A tryptophan, set in a loop beside strands bearing both hydrophobic and charged side chains, was the most distinctive residue of this site on the WYL domain-containing protein from Enterobacterales. The binder was a two-helix miniprotein of 72 residues. All structures and effects on binding described here came from computational prediction, not from experiment.

Target sequence: MSILNVLSDAILSQKKVNFNYKDKEFRAVEAYRLVNDKGLWYLAASHNSTLKSFVISSVKDVCVSNIAFSILPEINEKIEKTDGIWYGEDLIEVLISVSAHVAPWFTRRHLLPRQEIIHTSWNGDLLIISRVAHTNQIIPLMKYWMPDIEVIRPLSVRQQLTEDIQSALKRYTQPSNAP

Starting binder: PSEEERKKILKKIKILLWVIEYLSEQLGKKVQKFIENLGAKDEKITIKQMKQMYKDILKFQKEVDEALEQLQ

Predicted starting complex, target first:
Amino acid sequence: MSILNVLSDAILSQKKVNFNYKDKEFRAVEAYRLVNDKGLWYLAASHNSTLKSFVISSVKDVCVSNIAFSILPEINEKIEKTDGIWYGEDLIEVLISVSAHVAPWFTRRHLLPRQEIIHTSWNGDLLIISRVAHTNQIIPLMKYWMPDIEVIRPLSVRQQLTEDIQSALKRYTQPSNAP
Amino acid sequence: PSEEERKKILKKIKILLWVIEYLSEQLGKKVQKFIENLGAKDEKITIKQMKQMYKDILKFQKEVDEALEQLQ
């Protein structure tokens, strides 16, 4: 019986499952849903009361237990409201300042991943939180809107952009003969 | 509160601290620039200039309050 068939049965019967995942043992996993995202199958499941996603290709040795679990509506809602398979626990929050003269672009549309405008200053500048699974999802957008957008936090992302800007400036202004 | 709710609260507190820190830095820059301009001109602070500085501090307090309300 395929791993997908075994997990589908466990989901329908509301029985906890045990399996190995990337060389770790997971026990008493509450399987909620199988999700296809960009051609890959994932299991959306609760483990230790935390909603996680497991890529099916890395799931091994699945065993369905006789222990039942009750579906929690808040977990179902989280799965249904999430775009993709990233359920919020692993997201990086990025605090961003947007200058007033480009602010209408951001108030009219969501241009940044999971964009949340948290403050509008009296001069029209915006403070925005964006949430990403990896900083490479946000850094190109910061470069696109430069100089009208600025990463404030986390400092690691701010530092990476600073280094990129310094390198770019050096390339545009460096003399033809290196020292 | 659940472990999940505690994590959400801590993330909100983190963001709040980031905002407060940023707005405080912006106010500090404005105050420093004002002081430097006074020293460069070698003139006494007038009552009008002191009133303007007080208004700028009140704007900062209002911006912090608004940011706190938006994070609720």

At the start, the binder's first helix laid Ile15, Trp18, Val19 and Tyr22 across a target patch that included Leu95, Leu127, Ile129 and Ile152. Binder Lys14 formed a salt bridge with target Glu93, as did binder Glu21 and Glu25 with target Arg153. The second helix met target His119 through Glu63.

## Position 18

Changing tryptophan 18 to tyrosine, in the first helix, was predicted to be harmless, and the starting design remained the current lead. The tryptophan had covered target Glu93, Leu95, Arg153 and Pro154. The tyrosine hydrogen-bonded to Glu93 and lay against Leu95, Ile118 and Ile129 in a shifted pose. Binder Lys11 left target Glu93 for a salt bridge with Glu116, close to the like-charged Arg131, while binder Ile15 moved onto target Ile118. Gains and losses apparently balanced.

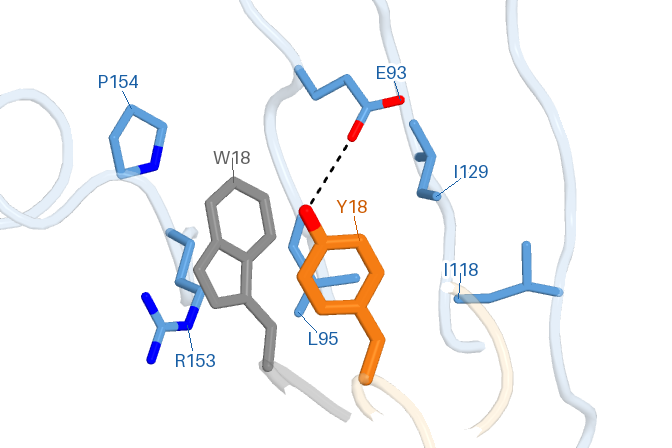
Tryptophan 18 to tyrosine near target Glu93, Leu95, Ile118 and Arg153, with the old side chain gray, the new one orange and target residues blue. Only one of the repeated predictions is pictured each time, with dashes for its possible hydrogen bonds; the text goes by what most predictions agree on, which may be fewer bonds.

## Position 22

With tyrosine 22 changed to asparagine, the modelled interaction got weaker. The ring had rested on target Leu127 and Ile152, and the variant could not be placed reliably on the target. A small polar amide covers less hydrophobic surface, which may have mattered in this background.

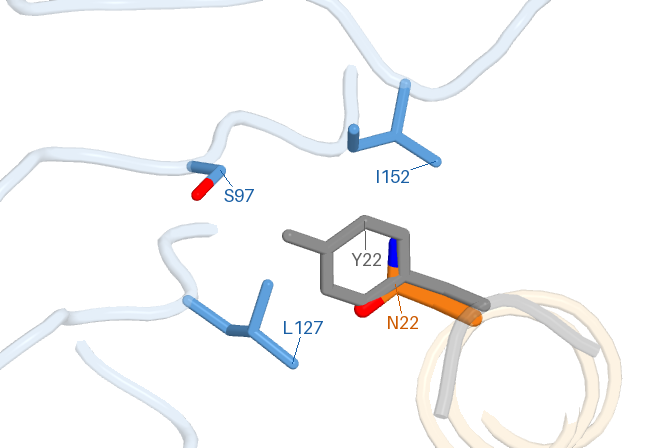
Tyrosine 22 to asparagine beside target Leu127 and Ile152.

## Position 66

Glutamate 66 to aspartate, in the second helix, had a neutral predicted effect. The glutamate had no lasting contact with the target, and the shorter acid only grazed target His119. The edit was not kept.

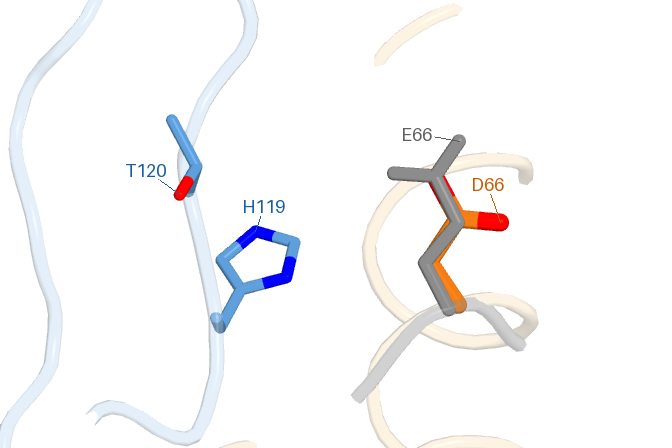
Glutamate 66 to aspartate near target His119 and Thr120.

## A ring at position 22

Tyrosine 22 to phenylalanine left the modelled interaction about as strong as before, and the current lead stood. Both rings lay against target Leu127 and Ile152, suggesting that the hydroxyl added little there.

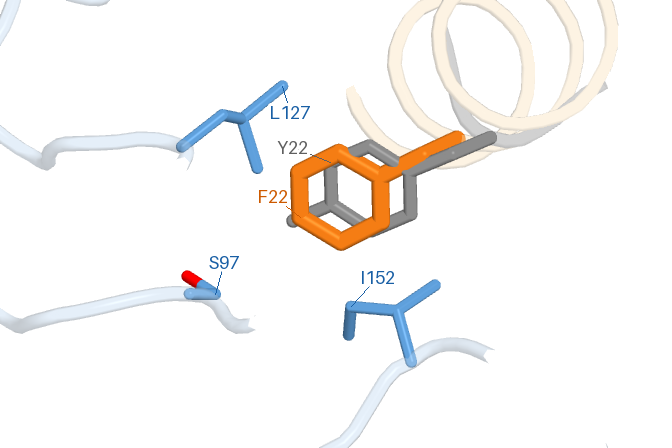
Tyrosine 22 to phenylalanine beside target Leu127 and Ile152.

## Positions 22, 60 and 61

Tyrosine 22 to asparagine, phenylalanine 60 to tyrosine and glutamine 61 to lysine were together predicted to boost binding. This variant became the current lead, carrying all three edits forward.

Binder Asn22 kept contact with target Ile152 but not Leu127. On the second helix, Phe60 had made no persistent contact, whereas Tyr60 leaned on target Trp122. Position 61 stayed clear of the target with either side chain. Binder Val19 also gained target Ile118, and binder Glu63 gained a hydrogen bond to target Ser121. Since Asn22 alone had been unfavorable, closer engagement of the second helix may have compensated, though this variant could not apportion the credit.

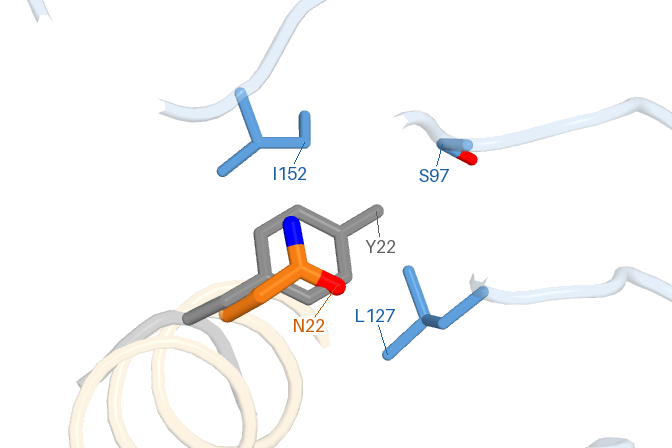
Tyrosine 22 to asparagine, one of this variant's edits, with target Ser97, Leu127 and Ile152.

## Position 60

Returning tyrosine 60 to phenylalanine was predicted to diminish binding sharply. The contact with target Trp122 gave way to an uncertain placement of the whole binder. Only a hydroxyl had been removed, so the current lead appeared to depend on that group. Its contacts did not show why, since Tyr60 made no hydrogen bond to the target in that model.

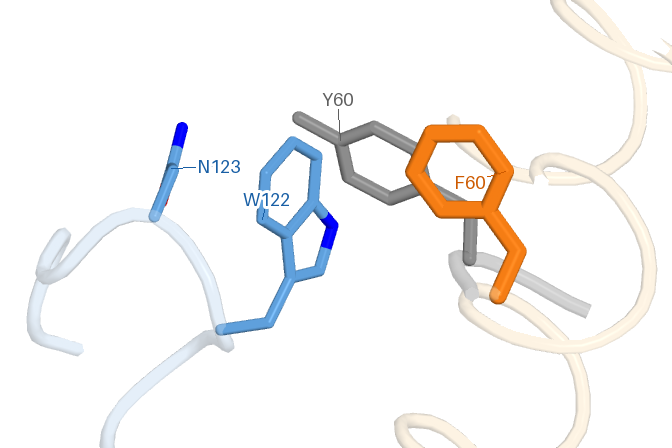
Tyrosine 60 to phenylalanine near target Trp122 and Asn123.

## Serine at position 4

Glutamate 4 to serine, near the start of the first helix, was predicted to be harmless. The glutamate had sat close to the like-charged target Glu89, and the serine hydrogen-bonded to it instead. This chemically better pairing brought no clear advantage and was not kept.

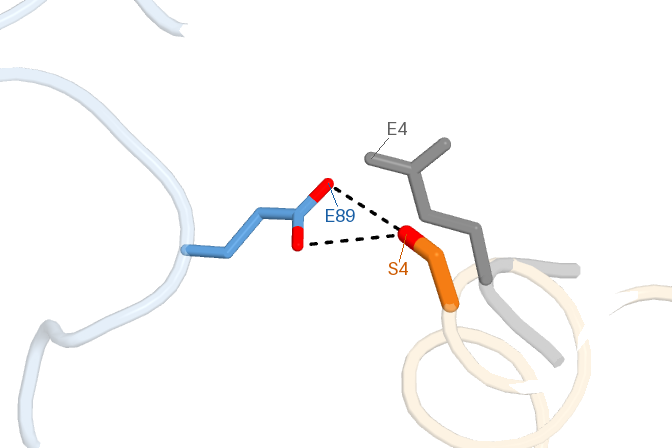
Glutamate 4 to serine beside target Glu89.

## Asparagine at position 4

The predicted effect of glutamate 4 to asparagine was neutral, leaving the current lead in place. The amide removed the negative charge near target Glu89 and formed no regular contact of its own. Any repulsion between the acids had probably been mild.

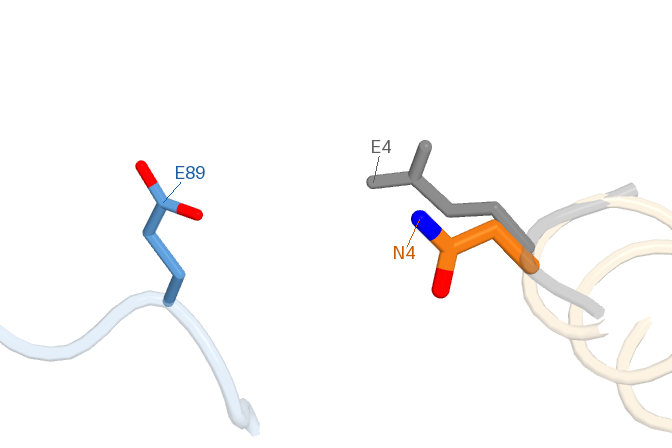
Glutamate 4 to asparagine near target Glu89.

## Positions 59, 60 and 63

When lysine 59 to glycine, tyrosine 60 to phenylalanine and glutamate 63 to glutamine were combined, the modelled interaction got much weaker. Binder Lys59 and Tyr60 had touched target Trp122, while binder Glu63 had hydrogen-bonded to target His119, Ser121 and the Trp122 backbone. No dependable arrangement emerged for the variant. Glycine tends to destabilize helices, but Phe60 alone had produced a large loss, so the other edits could not be judged.

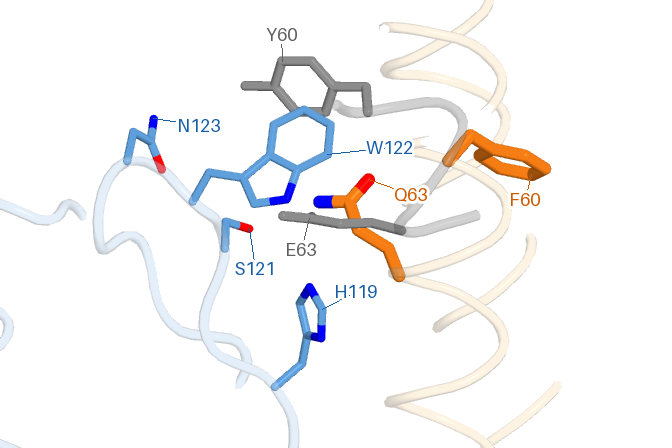
Glutamate 63 to glutamine and tyrosine 60 to phenylalanine, with target His119, Ser121 and Trp122.

## Position 15

Isoleucine 15 to leucine was predicted to be very harmful. The isoleucine had fitted against target Glu93 and Ile129 from the middle of the first helix, and with leucine the binder had no well-defined position. The two side chains are equal in size and similarly hydrophobic but branch at different carbons, so shape was the likely requirement.

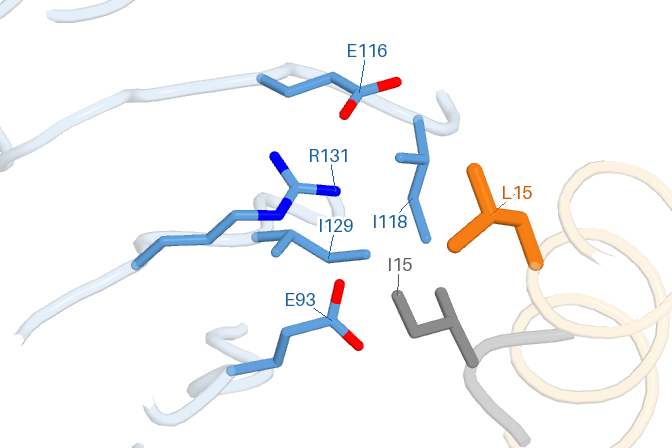
Isoleucine 15 to leucine among target Glu93, Ile118 and Ile129.

## Position 11

Lysine 11 to tryptophan had a strongly negative predicted effect. The lysine had lain along target Glu93 and formed a salt bridge with it, while the variant's binding mode was unresolved. Losing the positive charge, adding a bulky rigid ring, or both could have been responsible.

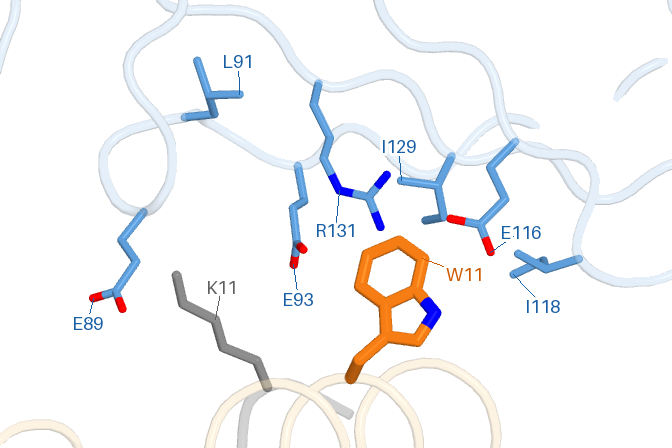
Lysine 11 to tryptophan near target Glu89, Glu93 and Glu116.

## Tyrosine at position 4

Predicted binding held about level with glutamate 4 changed to tyrosine, and the edit was not adopted. The ring rested against target Glu89, replacing the close approach of like charges. With acidic, small polar and aromatic side chains all faring alike, this position seemed peripheral.

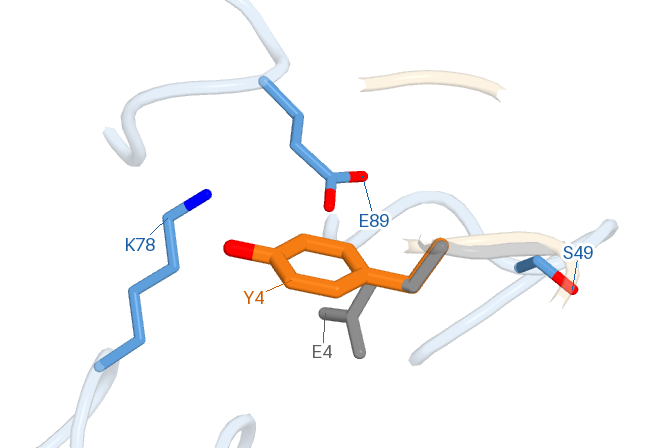
Glutamate 4 to tyrosine near target Glu89, with the old binder laid onto the new pose.

## Positions 14, 56 and 60

A variant with lysine 14 to arginine, aspartate 56 to leucine and tyrosine 60 to phenylalanine was predicted to diminish binding greatly. Binder Lys14 had formed a salt bridge with target Glu93, and binder Asp56 and Tyr60 had contacted target Trp122. The new complex was too uncertain to interpret. Phe60 could again account for the loss, leaving the effects of Arg14 and Leu56 unknown.

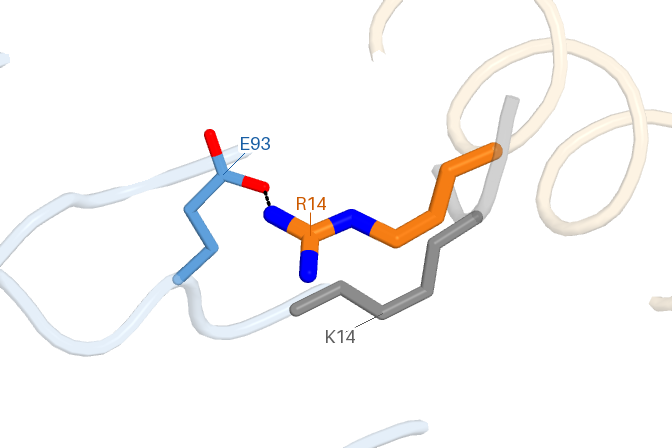
Lysine 14 to arginine, one of this variant's edits, beside target Glu93.

## Positions 7, 60 and 63

Lysine 7 to arginine, tyrosine 60 to histidine and glutamate 63 to glutamine together made the modelled interaction weaker. Binder Arg7 brushed target Glu89, where the lysine had made no sustained contact. Binder His60 stayed against target Trp122 and hydrogen-bonded to it. Binder Gln63 kept the bond to the Trp122 backbone and still touched target His119 and Ser121, but lost the glutamate's hydrogen bonds to both.

Those lost bonds may explain the decline, although no edit was isolated. The loss was smaller than in the Phe60 variants of this lead, consistent with a preference for a polar ring.

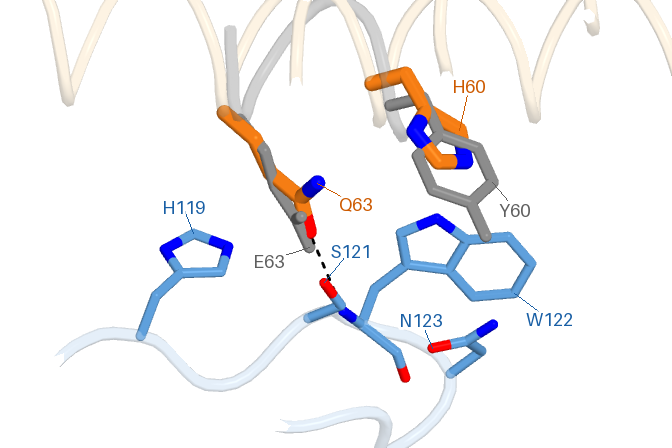
Glutamate 63 to glutamine and tyrosine 60 to histidine, with target His119, Ser121 and Trp122.

## Position 12

Lysine 12 to arginine, in the first helix, was predicted to boost binding greatly, and this variant became the current lead. The lysine had found no stable partner, whereas the arginine formed a salt bridge with target Glu116, despite lying near target Arg131. Its longer reach and broad guanidinium group probably let it engage an acid that the lysine had missed.

The second helix's contacts changed too. Binder Gln49 and Met53 took over target Trp122 from Asp56, Lys59 and Tyr60. Binder Asp56 now lay against target His119, and binder Tyr60 hydrogen-bonded to His119 and the target's Ile118 backbone. The gain may therefore have reflected this rearrangement as well as the salt bridge.

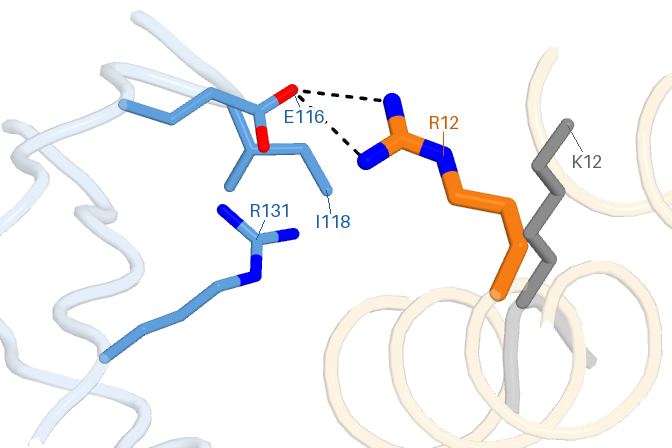
Lysine 12 to arginine with target Glu116, Ile118 and Arg131.

## Position 68

Leucine 68 to isoleucine was predicted to be harmless and was not carried forward. Near the end of the second helix, neither side chain engaged the target, which probably explained why branching made so little difference.

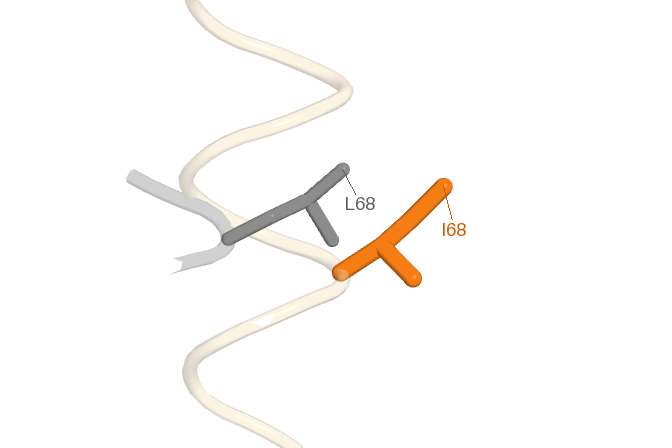
Leucine 68 to isoleucine, with no target residue close enough to be drawn.

## Positions 15, 56 and 60

The predicted effect of isoleucine 15 to leucine, aspartate 56 to threonine and tyrosine 60 to leucine was strongly negative. Binder Ile15 had met target Glu93 and Ile129, binder Asp56 had touched target His119, and binder Tyr60 had hydrogen-bonded to His119 and the Ile118 backbone. The variant could not be positioned with any certainty. Leu15 had been damaging alone in the previous lead, and Leu60 has no side-chain group for hydrogen bonding, so either could have contributed.

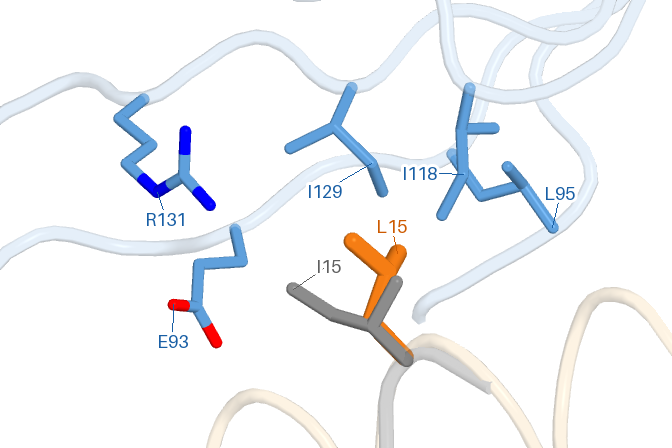
Isoleucine 15 to leucine near target Glu93 and Ile129, with the variant laid onto the earlier design's pose.

## What the predictions favored

The best design overall was the variant that introduced Arg12, which also carried Asn22, Tyr60 and Lys61. Its interface was modelled with confidence, and its predicted binding was far stronger than that of the starting design.

Final binder: PSEEERKKILKRIKILLWVIENLSEQLGKKVQKFIENLGAKDEKITIKQMKQMYKDILKYKKEVDEALEQLQ

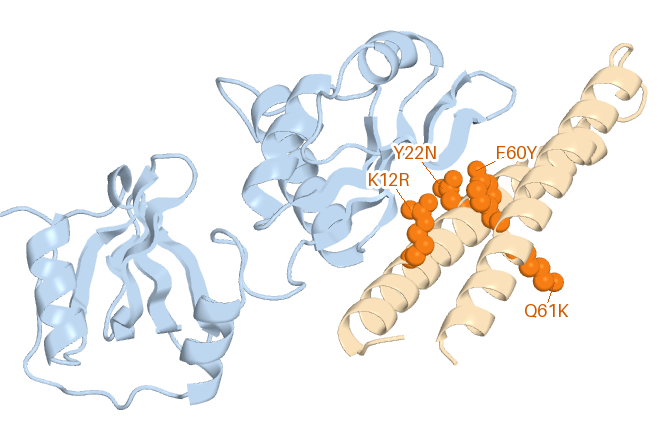
The whole final complex, with the target pale blue, the binder pale orange and the side chains that differ from the start as orange spheres.

The predictions favored a hydrophobic face on the binder's first helix: isoleucine at 15 against target Ile129, an aromatic ring at 18 over Leu95, and Val19 and Leu23 against Leu127. Position 22 accepted either tyrosine or phenylalanine in the starting design, while asparagine was favorable only as part of a combined edit. Complementary charges bordered this face, above all binder Arg12 with target Glu116, along with binder Lys11 and Lys14 at target Glu93 and binder Glu21 at target Arg153.

On the second helix, the models favored tyrosine at 60, with its hydroxyl available to target His119 and the Ile118 backbone. Binder Gln49 and Met53 covered target Trp122, although neither was varied. Binder positions 4, 66 and 68 tolerated the edits tried. The choices to avoid, by these predictions, were leucine at 15, tryptophan at 11, asparagine at 22 on its own, and loss of the Tyr60 hydroxyl once Asn22 and Lys61 were in place.